The target is a PemK/MazF family toxin from a type II toxin-antitoxin system of Alphaproteobacteria: MKRGAVVLAVVPGEYGKPRPAVVVQSNLFIPHHPSIIICPITSELQDTPISRLPVHSTKKNGLHLPSEIMIDKVIALHRKRIGPVIGALDEDTMLQLSRLLATFLGIAG

The starting binder is a 115-residue nanobody: QLQLVESGGGLVQAGGSMRLSCAASRNPAALGIGWHRQAPGKQRELVAKIVFGLIDYADSVKGRFTISRDNTKNTVYLQMNSLKVEDTAVYYCAAIAWDSDPEYWGQGTQVTVSS

Predicted structure:
């Protein structure tokens, strides 16, 4: 599991229903840290450019429907909430996601 | 299409034990599985669930029931110990899947606990 992997995960408050999520934690801290930081992915589209990043479904990313990465819902999950890797996002998408996270978190400037 | 088949039910005396099985027709690596039960005249209630590394139980069965999974057999088990008459119900397994599909349910297995 690396930064940019698309996993299934159980987010708190969702009655145990798994959903896709992208790993955004630094690769340096993924092997040993007890939690994994993710952004949830949803197919319930809002088209809100700063808080959401559109992503198409592809064989590589494992998504079934056109979706959005939820930047505003970034969260740390205990490893036991992380299920299988279903795919990975491409480099361009991860660059855009990283920029949006920095903006949303107020660390870009 | 996902199919779930429960087995292992039957008649047991109070204080006894029984193990239910939920066989899935495909590898449940992406599945959560919940056990539910419905007593006569009651609403169906969640008893136990297992999703990835998370396990959860209803308060009424904590300490008496244990859920487990064998992914090599595509099977989820419910071990029921210290059974009480109020545990009498039809027990169903259900998939807790990522997709927006309807919940997949088995046909149920009867558990009857006699005094």
């Amino acid at each position: 599991m690396k930064r940019g992997a698309v996993v299934l995960a159980v987010v708190p408050g969702e009655y145990g229903k798994p959903r896709p999520a992208v790993v955004v934690q630094s690769n340096l801290f993924i092997p040993h840290h007890p939690s994994i930081i993710i952004c949830p992915i949803t197919s319930e589209l809002q088209d809100t450019p700063i808080s959401r990043l559109p992503v198409h479904s592809t064989k590589k990313n494992g998504l079934h429907l056109p979706s959005e990465i939820m930047i505003d819902k970034v969260i740390a999950l205990h490893r036991k909430r992380i299920g299988p890797v279903i795919g990975a996002l491409d480099e361009d998408t991860m660059l855009q996601l990283s920029r949006l996270l920095a903006t949303f978190l107020g660390i870009a400037g | 299409q996902l199919q779930l088949v429960e087995s292992g039910g039957g008649l047991v005396q109070a204080g006894g034990s029984m193990r239910l099985s939920c066989a899935a027709s495909r590898n449940p690596a992406a599945l959560g599985i919940g056990w539910h039960r419905q007593a006569p005249g009651k609403q169906r209630e969640l008893v136990a669930k297992i999703v990835f590394g998370l396990i959860d139980y209803a308060d009424s069965v904590k300490g008496r029931f244990t859920i487990s999974r064998d992914n090599t057999k595509n099977t989820v088990y419910l071990q029921m110990n210290s059974l009480k008459v109020e545990d009498t119900a039809v027990y169903y397994c259900a998939a807790i899947a990522w997709d927006s599909d309807p919940e997949y349910w088995g046909q149920g297995t009867q558990v009857t606990v006699s005094s």

The site centres on a largely nonpolar patch formed by target L8, A9, V10, P18, P84 and I86. Around it lie the target's Y15–K17 loop, H64 in another loop, and K80 and R81 in a helix. At the start, binder F52 in CDR2 covers much of the patch, flanked by V51, G53 and L54. In CDR3, binder W98 lies against target L8, P20, L63, H64 and I86, and binder D99 hydrogen-bonds to target H64.

Residues are numbered sequentially along each chain, not by an antibody scheme. All structures and binding outcomes here are computed predictions, with no experiments behind them. Each design makes a replacement in the template, the best design so far.

## Design 1: I96L

Problem: What happens when isoleucine 96 in the binder's CDR3 becomes its isomer, leucine?

Solution: Predicted affinity increases, and I96L enters the template. The isoleucine only grazes target G16, K17 and P18, whereas leucine settles against K17. Binder A97 also gains a backbone hydrogen bond to target K17, and binder W98 reaches target P18. Moving the side-chain branch away from the backbone may let CDR3 lie closer to this loop.

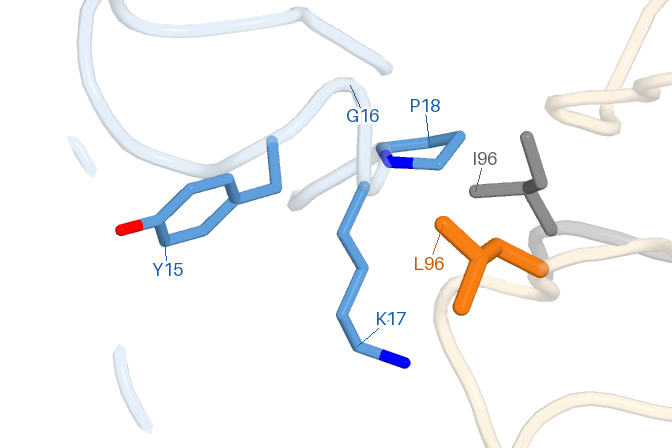
I96L beside target Y15, G16, K17 and P18, with the old side chain gray, the new one orange and target residues blue. These views use one predicted model apiece and draw its polar contacts as dashes; the description keeps to bonds found in a majority of the models.

## Design 2: D99T

Problem: Can threonine stand in for aspartate at binder position 99 in CDR3?

Solution: D99T is predicted to bind far more weakly, so the template keeps D99. Aspartate touches and hydrogen-bonds to target H64, while threonine finds no lasting partner. The binder's A97 bond to target K17 and W98 contact with target P18 disappear too, suggesting that aspartate helps position the whole loop.

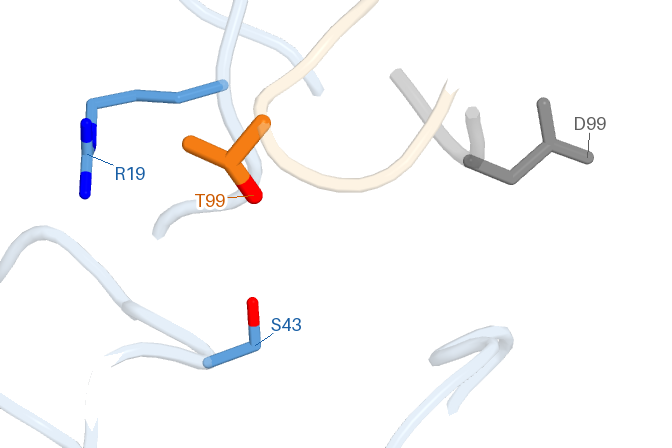
D99T with target R19 and S43, the old binder overlaid on the new pose.

## Design 3: L31F

Problem: How does the binder respond to a larger, aromatic side chain at CDR1 position 31?

Solution: Predicted affinity is about the same with L31F, and the template stands. Leucine only brushes target P18, and phenylalanine makes no consistent contact. Binder V51 gains contact with target P18 as binder W98 loses it, and binder L96 leaves target K17. The added bulk seems to find nothing to rest on.

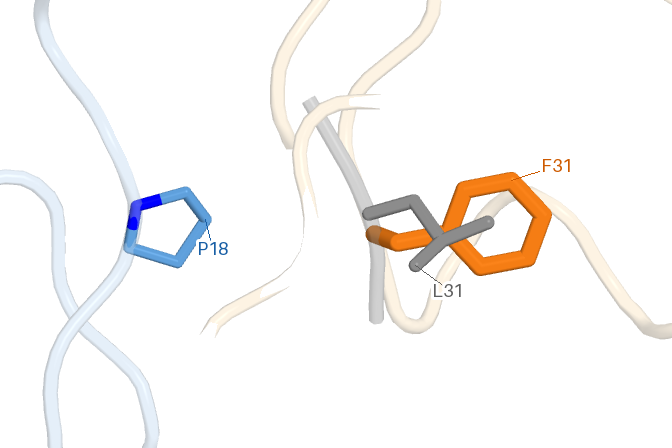
L31F near target P18.

## Design 4: D99G

Problem: What if glycine removes the side chain of binder D99 altogether?

Solution: D99G is expected to hurt badly and is not kept. The hydrogen bond and packing with target H64 vanish. Binder L96 and A97 also lose their hold on target K17, as does binder W98 on target P18. Since threonine fares similarly, the likely cause is the missing carboxylate more than glycine's flexibility.

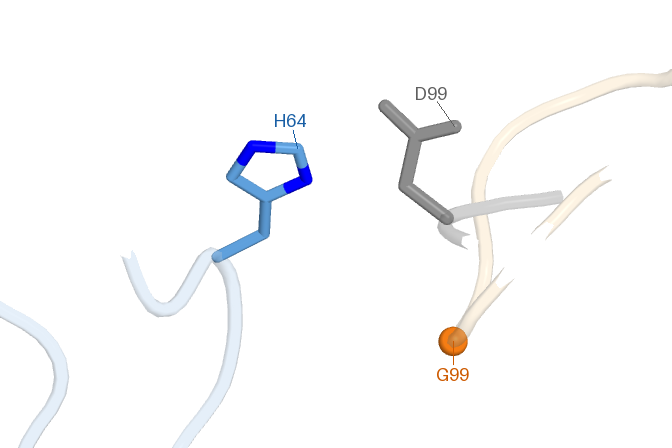
D99G near target H64.

## Design 5: L54I

Problem: Does it matter whether binder position 54 in CDR2 holds leucine or isoleucine?

Solution: Predicted affinity is much lower with L54I, so leucine stays. Leucine touches target V10, K80 and R81, and isoleucine keeps only K80 and R81. Binder V51 picks up target P18, but binder A97 loses its bond to target K17. The altered shape may shift how this template sits, with effects reaching CDR3.

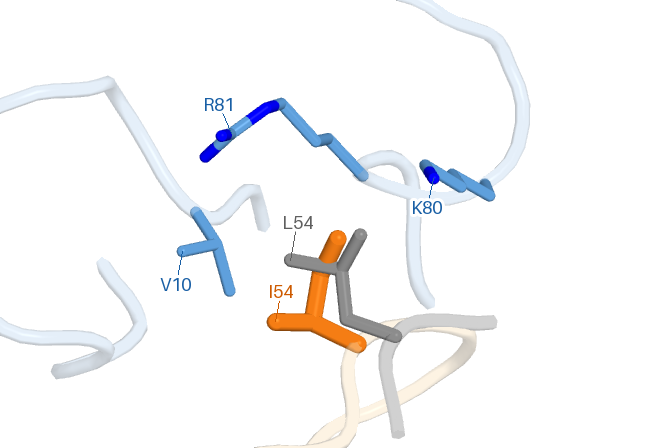
L54I with target V10, K80 and R81.

## Design 6: L54K

Problem: What does a positively charged lysine do in place of binder L54?

Solution: L54K is predicted to destabilize the complex greatly and is set aside. No reliable binding pose emerges, so the new contacts are unknown. Repulsion is a plausible cause, because the leucine it replaces lies against the target's positive K80 and R81, as well as nonpolar V10.

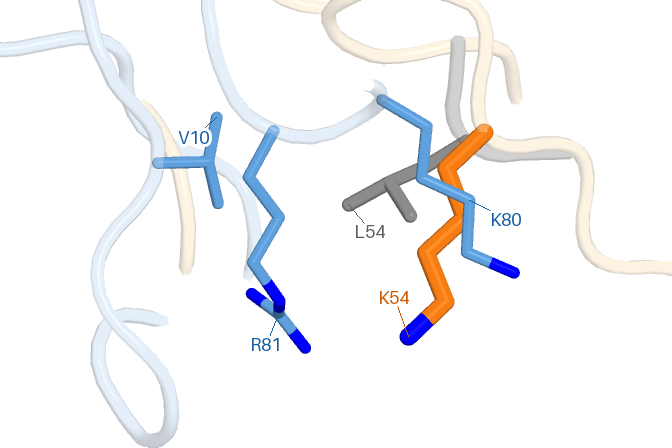
L54K overlaid on the earlier design's pose, with target V10, K80 and R81.

## Design 7: A29V

Problem: What follows when alanine 29 in the binder's CDR1 grows to valine?

Solution: Predicted affinity decreases sharply, and the template keeps A29. Alanine just skims target P84, and valine has no stable contact. Binder A97 loses its bond to target K17, and binder W98 comes off target P18. The local contacts do not explain so large an effect, though valine may disturb the binder's own loop packing.

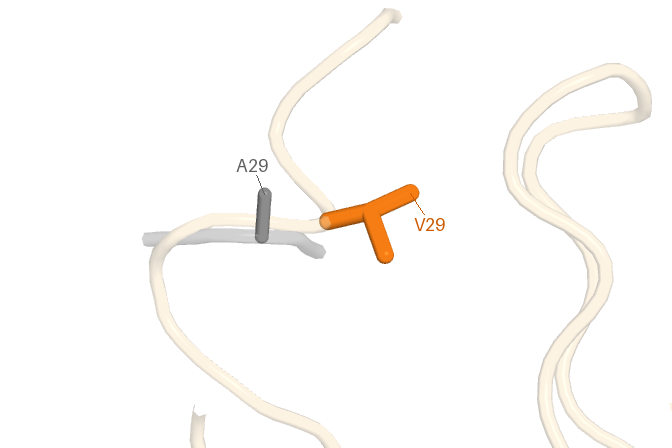
A29V, with no target residue close enough to be drawn.

## Design 8: A30Y

Problem: How does tyrosine fare in place of the neighbouring binder alanine, A30?

Solution: A30Y is predicted to bind more tightly and becomes the template. Alanine scarcely reaches target L8, P18 and P84, while tyrosine rests on L8, P84 and I86. Its broad ring probably covers nonpolar surface that a methyl group leaves exposed.

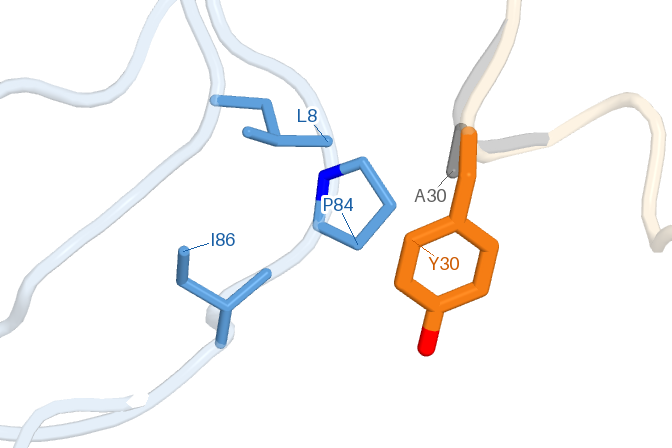
A30Y with target L8, P84 and I86.

## Design 9: Y30N

Problem: What if binder Y30 gives way to asparagine, another side chain able to form hydrogen bonds?

Solution: Predicted affinity is lower, so Y30 remains. Like the original alanine, asparagine makes only glancing contact with target L8, P18 and P84, and it misses I86. This supports the idea that tyrosine contributes through the size and nonpolar face of its ring.

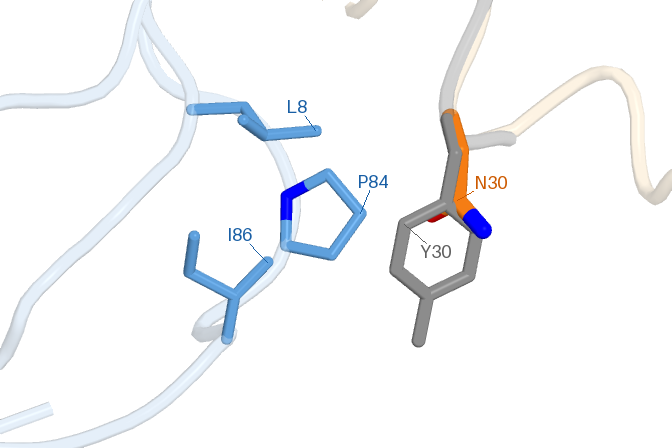
Y30N with target L8, P84 and I86.

## Design 10: L96K

Problem: What is the effect of lysine in place of the binder's L96?

Solution: L96K is predicted to stabilize the complex and is carried forward. Lysine lies against target K17, as leucine does, and adds a hydrogen bond to the backbone of target Y15. Neighbouring lysines might repel, but here the hydrocarbon stem apparently preserves the packing while the amino tip finds a backbone oxygen.

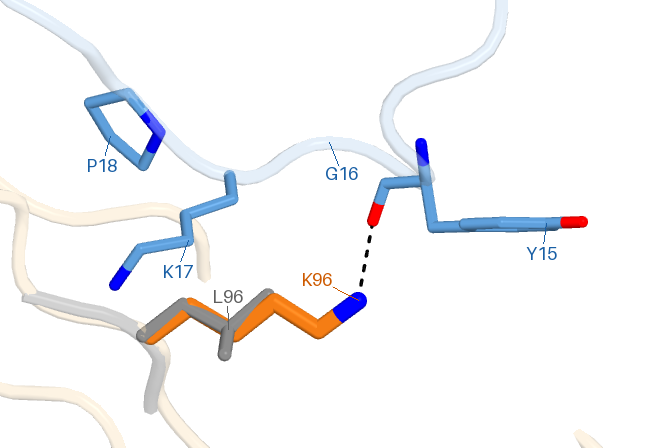
L96K with target Y15, G16, K17 and P18.

## Design 11: S100W

Problem: What happens when serine 100 in the binder's CDR3 becomes tryptophan?

Solution: S100W is predicted to bind much more weakly and is dropped. S100 has a backbone hydrogen bond with target K17, whereas tryptophan lies on target P20, T42, S43 and L65. Binder L54 and W98 gain target V10 and L63 respectively, but W98 loses target P18. The hydrogen bonds of binder K96 and A97 break, and K96 sits close to the like charge of target K17. The new packing seems a poor trade for the hold on that loop.

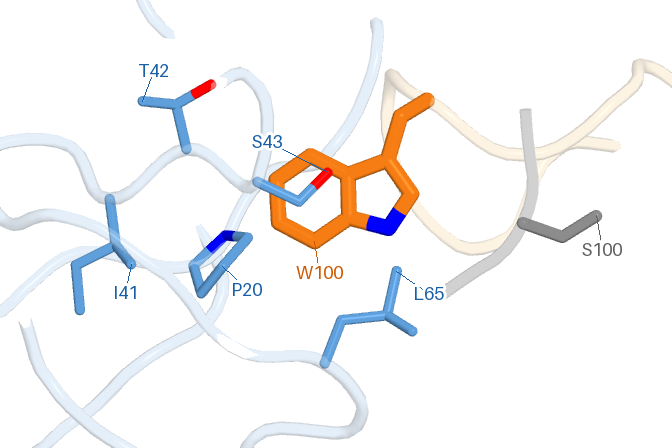
S100W with target P20, I41, T42, S43 and L65, the old binder overlaid on the new pose.

## Design 12: L54V

Problem: How does the smaller valine compare with leucine at binder position 54?

Solution: L54V leaves predicted affinity essentially unchanged, and the template retains leucine. Both side chains touch target K80 and R81. Valine branches next to the backbone just as isoleucine does, so branching alone cannot explain L54I. In the present template leucine no longer rests on target V10, so there may be less to lose.

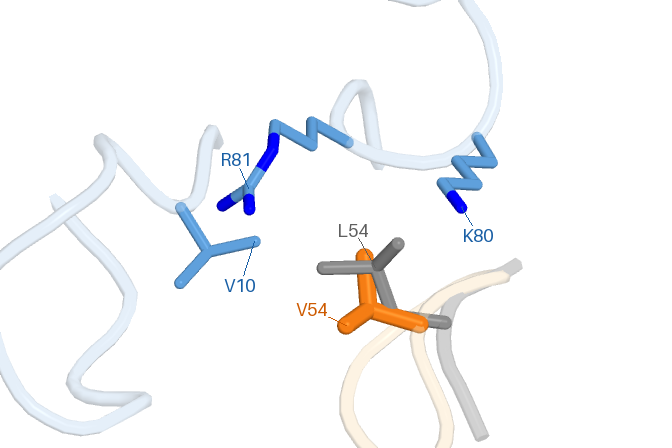
L54V with target V10, K80 and R81.

## Design 13: F52M

Problem: Can a flexible methionine do the work of binder F52 in CDR2?

Solution: F52M is expected to hurt, so phenylalanine stays. The ring covers target L8, A9, V10, P18, I82, G83 and P84. Methionine keeps most of these and adds R81, but gives up A9 and V10. Binder V51 gains target G16, while binder A97 loses its bond to target K17. A slender chain probably fills this patch less well than a flat ring.

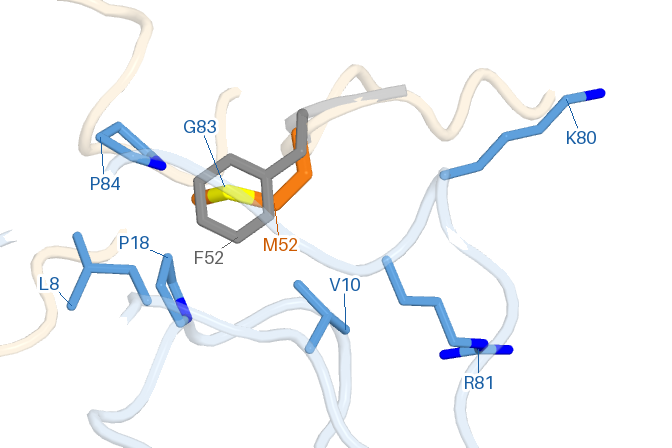
F52M with target L8, V10, P18, K80, R81, G83 and P84.

## Design 14: F52L

Problem: What about a branched leucine in place of binder F52?

Solution: Predicted affinity decreases with F52L, and the template is unchanged. Leucine holds target L8, A9, V10, P18 and G83 but misses I82 and P84. Binder K49 gains target Y15, and binder V51 gains target G16 and P18, yet binder K96 and A97 lose their hydrogen bonds. Methionine and leucine each leave a different part uncovered, suggesting that it takes the ring to span the patch.

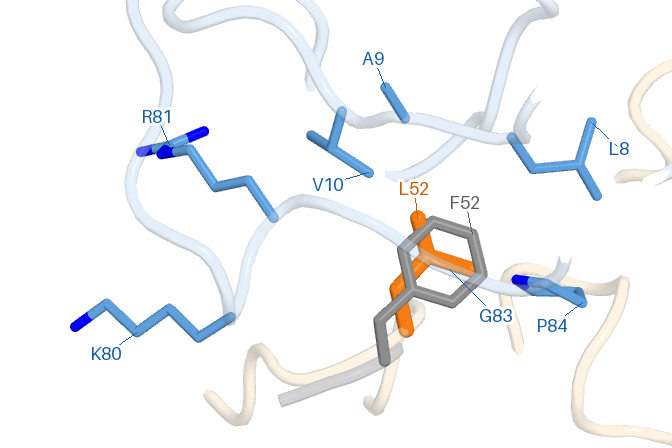
F52L with target L8, A9, V10, K80, R81, G83 and P84.

## Design 15: G53E

Problem: What does a negatively charged glutamate do at the binder's CDR2 glycine, G53?

Solution: G53E is predicted to bind about as tightly as the template and is not adopted. The backbone-to-backbone hydrogen bond with target K80 survives, and the new side chain leans on K80. Despite the opposite charges, no salt bridge appears, which may be why little changes.

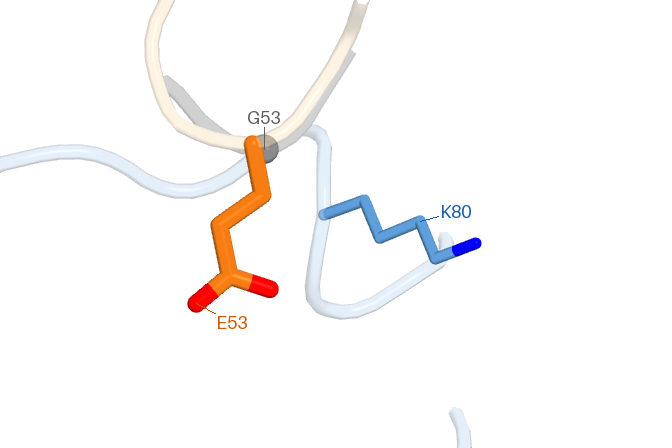
G53E beside target K80.

## Design 16: G53W

Problem: What if binder G53 becomes tryptophan instead?

Solution: Predicted affinity is far lower, and glycine stays. Tryptophan contacts target L8, A9, V10, P18 and R81 through P84. It hydrogen-bonds to the backbone of target K80, in place of glycine's backbone-to-backbone bond, and binder Y30 loses target I86. This is largely the surface that binder F52 covers in the template, so the rings may compete and force CDR2 to rearrange.

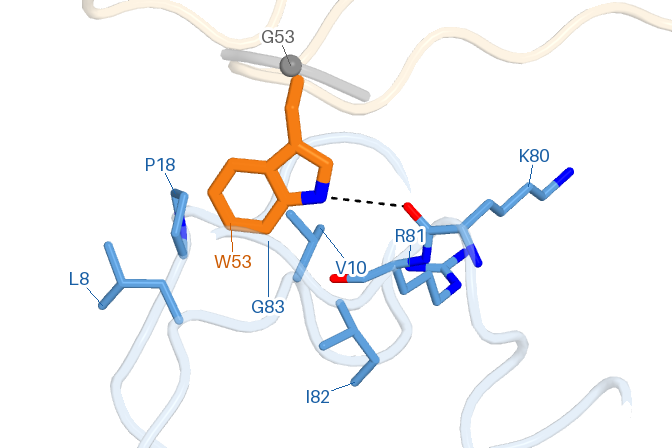
G53W with target L8, V10, P18 and K80 through G83, the old binder overlaid on the new pose.

## Design 17: L54Y

Problem: How does an aromatic tyrosine fare at binder position 54?

Solution: L54Y is expected neither to help nor to hurt appreciably, so the template keeps leucine. Tyrosine stays against target R81 and exchanges packing with target K80 for a hydrogen bond between their backbones. Binder V51 gains target G16, while binder Y30 loses target I86. These changes appear to cancel.

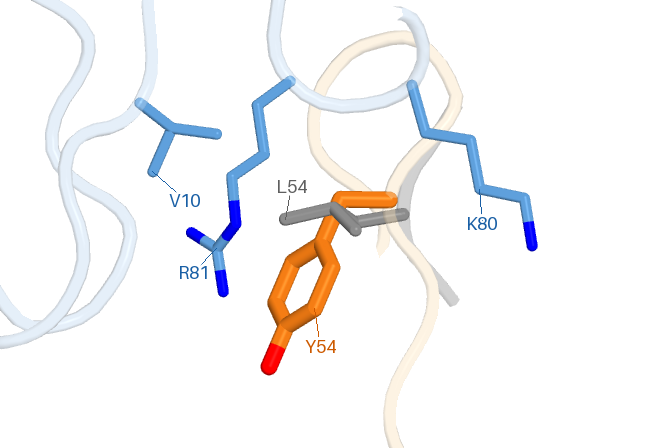
L54Y with target V10, K80 and R81.

## What the predictions favor

The best of the series is design 10, which differs from the start by A30Y+I96K: QLQLVESGGGLVQAGGSMRLSCAASRNPAYLGIGWHRQAPGKQRELVAKIVFGLIDYADSVKGRFTISRDNTKNTVYLQMNSLKVEDTAVYYCAAKAWDSDPEYWGQGTQVTVSS

It is predicted to bind far more tightly than the starting nanobody, and its interface is modelled with confidence.

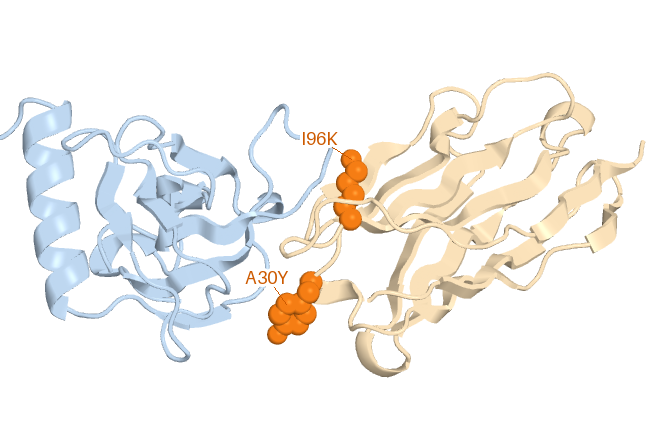
The whole final complex, with the target pale blue, the binder pale orange and the side chains of A30Y+I96K as orange spheres.

The predictions favor aromatic cover for the target's nonpolar patch. Binder F52 spans it better than methionine or leucine, and Y30 reaches target L8, P84 and I86 where alanine and asparagine fall short. Binder W98 shares this surface, although no replacement tests it.

At the rim, the predictions favor well-placed polar groups: lysine at binder position 96 to reach the backbone of target Y15, aspartate at binder position 99 against target H64, and backbone hydrogen bonds from binder A97 and S100 to target K17. Every design that loses the A97 bond has lower predicted affinity.

There is more freedom beside target K80 and R81. In the best design, binder position 53 accepts glycine or glutamate, and position 54 accepts leucine, valine or tyrosine. The predictions argue against tryptophan at binder positions 53 and 100 and, as judged on an earlier template, against valine at 29 and lysine or isoleucine at 54. Added bulk is expected to help where it covers open nonpolar surface and leaves the existing contacts in place.